How do you grip a protein surface that mixes greasy side chains with charges and exposed backbone? This site on bacterial dimethyladenosine transferase presents leucines, methionines and aromatic rings alongside histidines and arginines. A binder has to cover the nonpolar parts without stranding polar groups away from water or a partner.

The target sequence: MSEQSVSVSRTIAAPAATLFAIVASPAGHAAMDGSGTVQQPRPGQPTRLQLGDKFGMDMKYGMPYRIKNTVVEYEENKLIAWQHLGRHRWRFEFDETDGQTTVTETFDWSTSLLPKAIELAGYPKKHPPSMEKTLERLEQLALDGWTPPE

The starting design, an 84-residue helical minibinder: DPYLDYLKEEGISFERALRIGRAWLRRNKGKDTPAVRIVRLMAELLSDSKASEKERAFYALVILHVPAASSKYGPDFSEEELNQ

A model of the two together, with the target as the first chain:
């Protein structure tokens, strides 16, 4: 196990397929974002992500510097991960047992060109609280019956 | 040099990396975090006329990677914001 990743988990009373559909949806990312910086998915993107798809979120500013996220790990209803400019990865894993799903969110910087800079910036300690909030919001969306558009 | 190769691949000049770093610092004005301190230092070093190309490439990469890792989706900047 790499010492260059940090994870948080939450067990949610919902099927893995329901939770995965939210996370595999750019609209779902906007709905569950706890940072306050994401406004809406960019137009013209897939409504459901698959391996190799690129996606982004509209912040309040326009072109020309927009970071493009690429789905680099994917297993239907079990795993989705993406990376962007920094080449670190954000990963969601879904393990369903007895009508409940344990969702694990991972920040993985083992793939970065500059893992030490990420560590010195303090991100491995900074991110877990917001990752926990994301899982709480994912749970609330699922319990409220939110579904991706389309 | 892997840092120069990265910048070529992404199509990002030293000057553009510096503008990105400065825009991010403006968005984070008044914050005193390790990330902000690192980006500020790297921007100062990148703008220094004494730095070698290899040193500039490293500074530029740090300026790009630290803001990128601050959120899941990375920051966007308008051209107007980059040109301040």
């Amino acid at each position: 196990m790499s010492e260059q990743s940090v994870s948080v988990s939450r067990t949610i009373a919902a099927p893995a397929a329901t939770l995965f559909a939210i996370v595999a949806s750019p609209a779902g990312h906007a709905a569950m974002d706890g940072s306050g910086t994401v406004q809406q998915p960019r137009p013209g993107q897939p409504t459901r992500l698959q391996l190799g798809d690129k996606f982004g979120m509209d912040m309040k500013y326009g072109m020309p510097y927009r970071i493009k996220n690429t789905v680099v790990e994917y297993e239907e209803n079990k795993l989705i991960a993406w990376q962007h400019l920094g080449r670190h990865r954000w990963r969601f894993e879904f393990d369903e047992t007895d009508g409940q799903t344990t969702v694990t969110e991972t920040f993985d910087w083992s793939t970065s060109l500059l893992p030490k800079a990420i560590e010195l910036a303090g991100y491995p300690k900074k991110h877990p609280p917001s990752m926990e909030k994301t899982l709480e919001r994912l749970e609330q969306l699922a319990l409220d019956g939110w579904t991706p558009p389309e | 040099d892997p840092y120069l190769d990265y910048l070529k691949e992404e199509g990002i000049s030293f000057e553009r990396a510096l503008r990105i770093g400065r825009a991010w610092l403006r968005r984070n004005k008044g914050k005193d975090t390790p990330a902000v301190r690192i980006v500020r230092l790297m921007a100062e070093l990148l703008s220094d006329s004494k730095a070698s190309e290899k040193e500039r490439a490293f500074y530029a990469l740090v300026i790009l990677h630290v803001p990128a890792a601050s959120s899941k989706y990375g920051p966007d900047f308008s051209e107007e914001e980059l040109n301040q």

Every structure and binding outcome here is computed, and none has been measured. Each design makes a few changes to the parent sequence, meaning the best binder so far.

The first design is E9R/R16L. Binder E9, in helix 1, forms a salt bridge with target R87, while R16, in helix 2, grazes target P64 and Y65. In the prediction, the pair appears neutral, and the parent sequence stays. Neither new residue holds a steady contact, which suggests the salt bridge is dispensable.

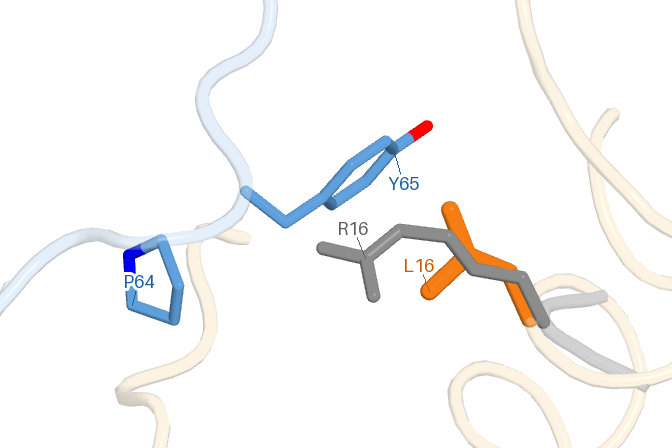
R16L near target P64 and Y65, with the old side chain gray, the new one orange and target residues blue. The close-ups each come from a single predicted structure, whose polar contacts are dashed; the discussion ignores those that don't recur across predictions.

Next is R16F/S70Q/D76F. Besides the lightly engaged R16, this alters S70, against target Y123, and loop residue D76, which pairs with target R42 and hydrogen-bonds to the I67 backbone. Predicted affinity is maintained, and the changes are set aside. F16 meets target Y61, M63 and Y65, and F76 meets Q39 and M57, so new packing may offset lost polar bonds.

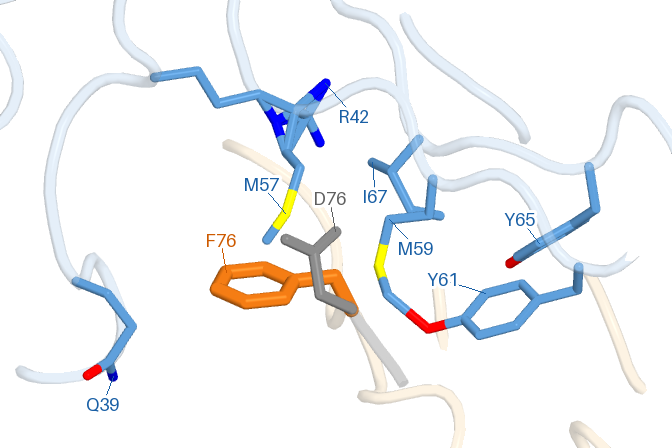
D76F among target Q39, R42, M57 and I67.

In E10D/A69S/Y73A, E10 starts against target L85, and A69, in helix 4, against target I118 and Y123. Loop residue Y73 hydrogen-bonds to target H29 amid V38, F55, M57 and W82. This design is predicted to bind far worse. A73 gives up those pocket contacts and S69 loses target I118. Either loss of nonpolar burial could be responsible.

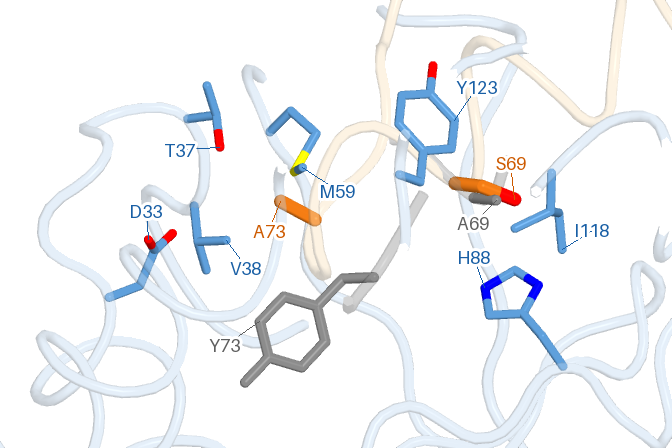
Y73A and A69S with target V38, I118 and Y123.

I12L/L64F/Y73M changes the same tyrosine, plus two binder residues bordering target L85. The modelled complex is about as tight as that of the parent sequence, which stays. M73 still reaches target H29, F55, M57 and W82, while L12 and F64 lean on L85. A long nonpolar chain seems able to stand in for the ring here.

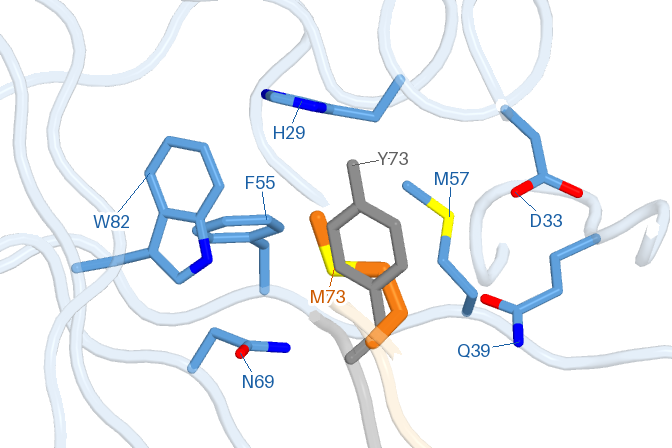
Y73M among target H29, F55, M57 and W82.

Y6I/V62L/F77H replaces Y6, which lies across target L85, R87 and L113, along with V62 on target L114 and F77 on target Y65. Engagement is expected to be impaired. L62 holds its contact, but I6 keeps only L113, and H77 loses both packing and a backbone bond with Y65. Either large ring may be missed.

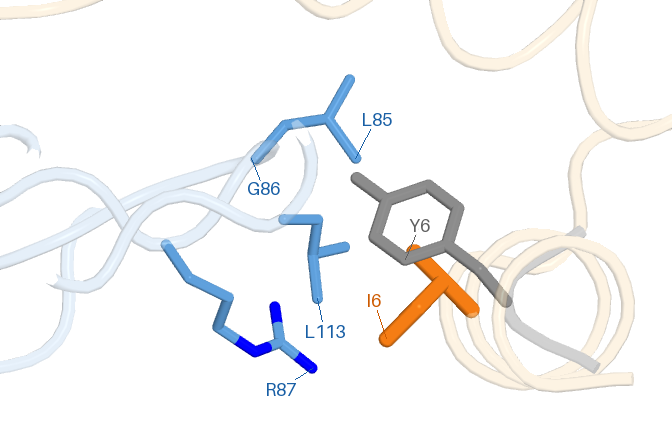
Y6I beside target L85, R87 and L113.

A35V/A69F enlarges two binder alanines that both touch target Y123. Predicted binding falls sharply. The binder cannot be placed reliably, so there are no new contacts to interpret, though crowding by the phenylalanine is a reasonable guess.

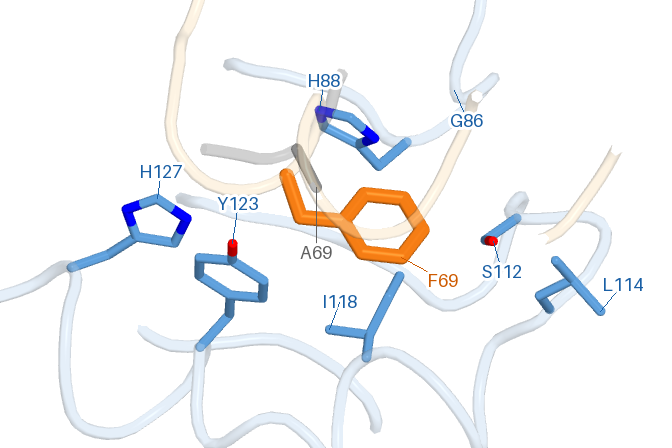
A69F with target H88, I118, Y123 and H127.

A35L/G74R/F77Y revisits the contacts with target Y123 and Y65, and alters a loop glycine that skims target I67 and H84. The combination appears to compromise modelled binding. R74 gains packing against target I67, H84 and L85, but Y77 disengages and binder helix 3 loosens from target L120, A121 and Y123. Those losses probably outweigh the gain.

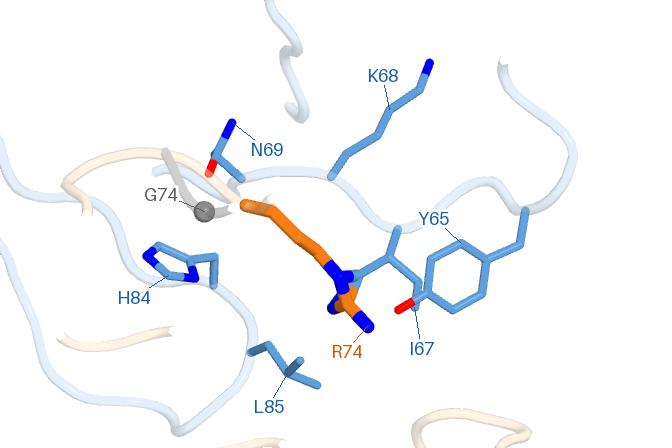
G74R near target I67, N69, H84 and L85.

In Y6F/L61S/K72P, Y6 initially hydrogen-bonds to the target's L85 backbone, and L61 rests on target L113 and L114. Loop residue K72 lies along target W82 and W90 and pairs with E105. Predicted affinity improves, and this becomes the parent sequence. F6 keeps the ring's packing, S61 makes little contact, and P72 sits on W90 with a backbone bond to W82. Proline may stiffen the loop usefully, but no change is tested alone.

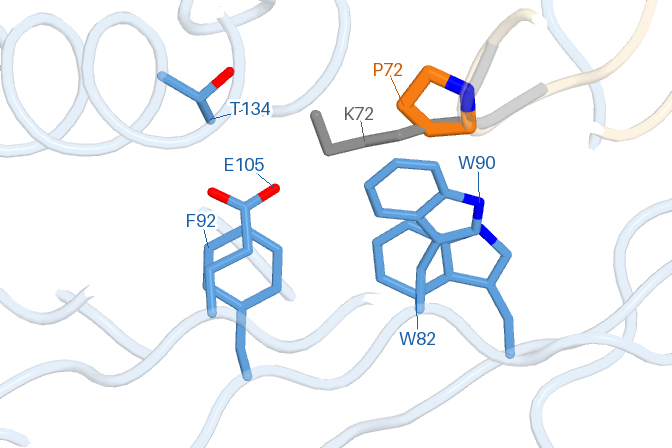
K72P beside target W82, W90 and E105.

F58M/S61D/P72L swaps that proline on target W90 and two helix 4 residues near target L114. The binder is predicted to hold the target less well. L72 contacts both target tryptophans, M58 loses L114, and D61 brings a charge near the target's leucines. A floppier loop or that poorly matched charge could explain it.

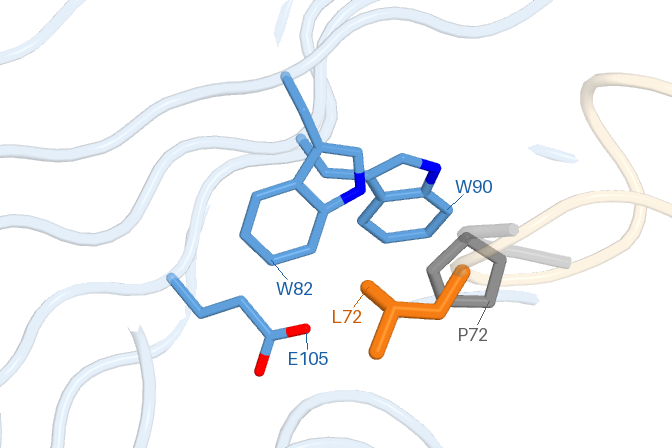
P72L with target W82, W90 and E105.

A68Q/A69L alters neighboring alanines, the first brushing target H84 and L85, the second facing target I118 and Y123. The computed complex is far less tight. Both new side chains add contacts, with L69 reaching target H88 and F107, yet binder S70, P72 and D76 each lose an interaction. The added bulk may displace the following loop.

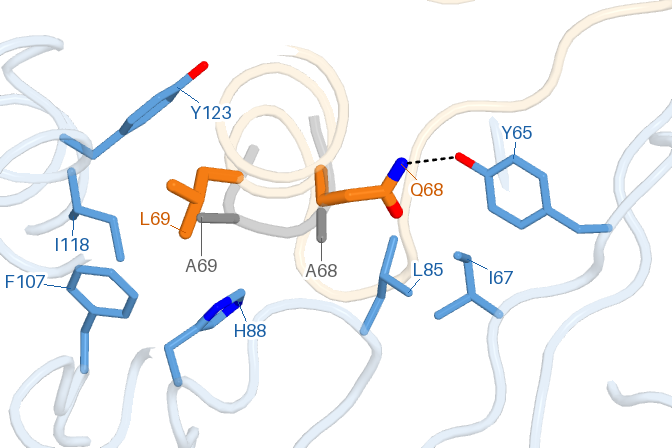
A69L and A68Q among target L85, H88, F107, I118 and Y123.

P67V/A68G changes the same turn of helix 4, where P67 only grazes target Y123 and A68 sits lightly by target H84, L85 and H88. Engagement is expected to be enhanced, and both changes join the parent sequence. Neither new residue makes much contact, but binder L64 gains target L85 and A69 gains target H88. Removing a proline's constraint and a methyl group may let the helix settle differently.

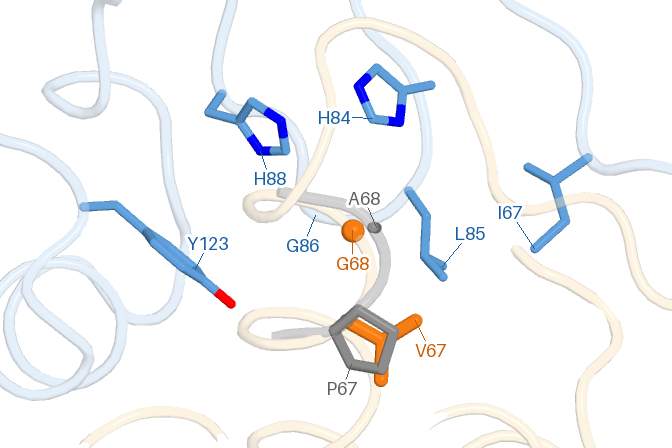
A68G and P67V near target H84, L85, H88 and Y123.

E9K/A69R replaces the partner of target R87 and the alanine now enclosed by target H88, F107, I118 and Y123. Predicted binding falls steeply. R69 adds hydrogen bonds to target L85 and H88, but the binder's loop loses contacts with target N69. Since reversing the charge at position 9 was tolerated earlier, R69 is the likelier cause.

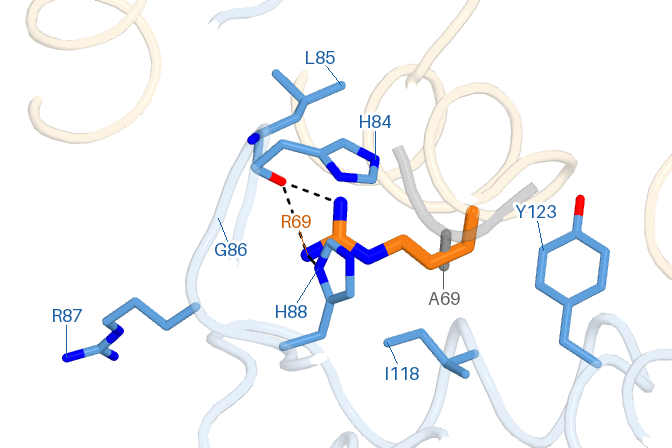
A69R among target L85, H88, I118 and Y123.

In I38V/L64F/P72T, the outgoing residues touch target L120 and A121, target L85, and target W90, respectively. The changes appear to weaken computed binding. F64 keeps L85 and T72 contacts both tryptophans, but V38 has no steady partner. Shortening that helix 3 side chain, freeing the loop, or both may be costly.

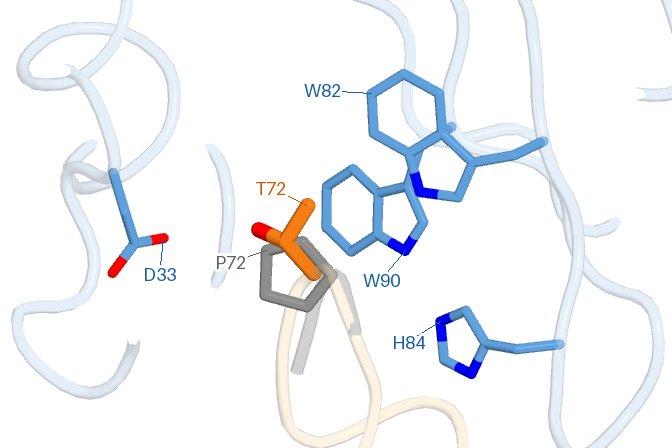
P72T beside target W82, H84 and W90.

Y73R/S78I/E81Y changes the tyrosine bonded to target H29, a serine on target M63, and a glutamate with no lasting contact. Predicted affinity is about the same, so the parent sequence stays. R73 lies against H29 and forms a salt bridge with target D33, perhaps compensating for lost ring packing, while I78 finds target I67.

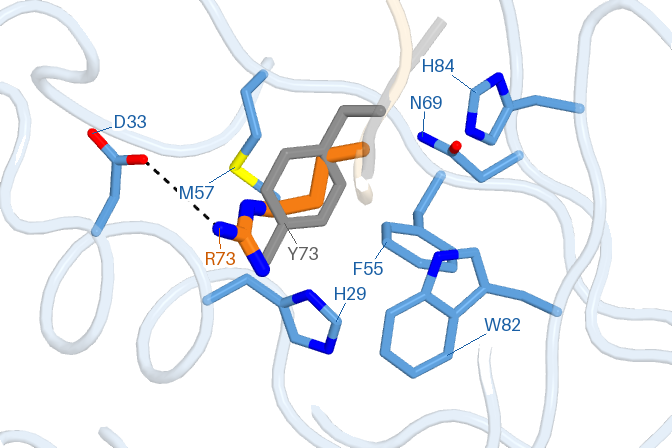
Y73R with target H29, D33, F55 and W82.

P2E/F58V/V62I alters a proline at the edge of target L113 and two residues covering target L114. The model has it binding about equally well, and it is not carried forward. E2 reaches L113 and I62 keeps L114, while V58 loses touch, suggesting that the binder's F58 ring is not essential.

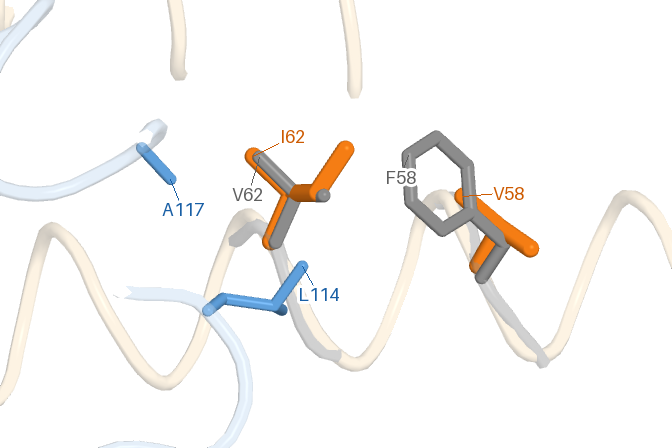
V62I and F58V near target L114 and A117.

E79D/E81D shortens two acids in helix 5, of which only E79 brushes the target, at Y65. The modelled complex is as tight as before, and the parent sequence is retained. Neither aspartate makes a steady contact, as might be expected of peripheral positions.

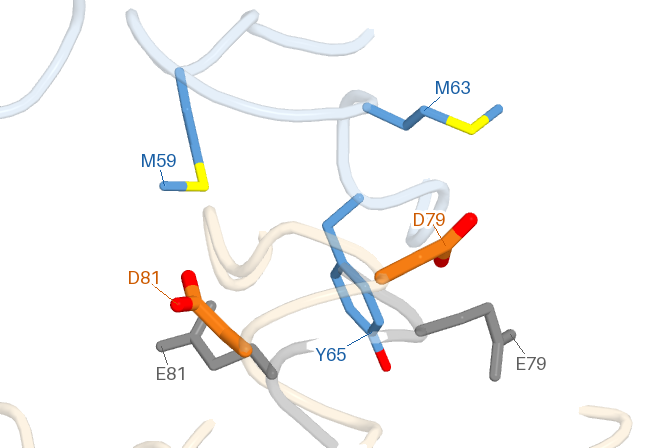
E79D and E81D with target M59, M63 and Y65.

F6K/E10K puts lysines in helix 1, where F6 covers target G86 and L113 and E10 touches target L85. Engagement is predicted to suffer. K10 loses contact, K6 sits close to target R87, and binder E9 loses its salt bridge to that arginine. Charge repulsion and the missing ring probably both contribute.

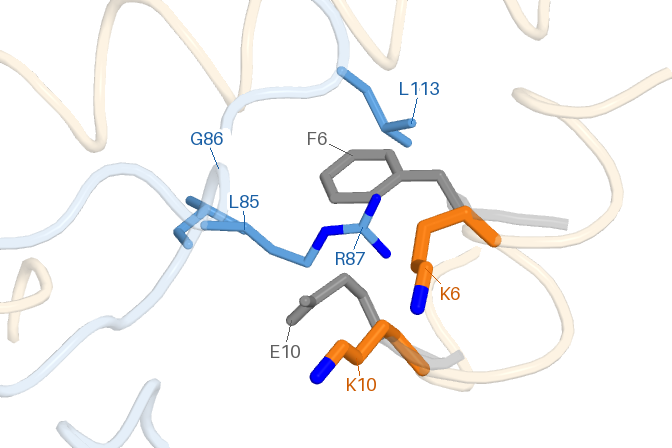
F6K and E10K beside target L85, G86, R87 and L113.

The best design overall carries Y6F/L61S/P67V/A68G/K72P. It is predicted to bind far better than the start, with a confidently modelled interface.

Its sequence: DPYLDFLKEEGISFERALRIGRAWLRRNKGKDTPAVRIVRLMAELLSDSKASEKERAFYASVILHVVGASSPYGPDFSEEELNQ

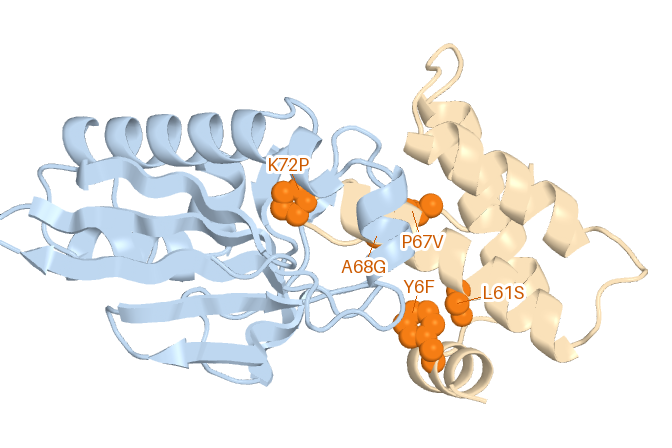
The final complex, with the target pale blue, the binder pale orange and side chains that differ from the start as orange spheres.

The predictions favor a binder whose helix 4 and following loop fit closely against the target. Binder V62, L64, H65 and V66 cover target L114, L85, A121 and Y123, supported by A35 and I38 from helix 3. Position 69 is best left as alanine: every design with serine, leucine, phenylalanine or arginine there fares far worse, although each also carries other changes. Just before it, valine and glycine at 67 and 68 are favored as a pair.

In the loop, binder positions 71, 72 and 74 make backbone hydrogen bonds with target N69, W82 and H84, and designs with proline at 72 do better than those with leucine or threonine. Position 73 seems to want a long side chain reaching target H29, with tyrosine, methionine and arginine all tolerated. In helix 1, the predictions favor an aromatic ring at position 6 and disfavor lysine there, close to target R87. Above all, they argue against adding bulk at binder positions 68 and 69, where extra local contacts come with losses along the neighboring loop.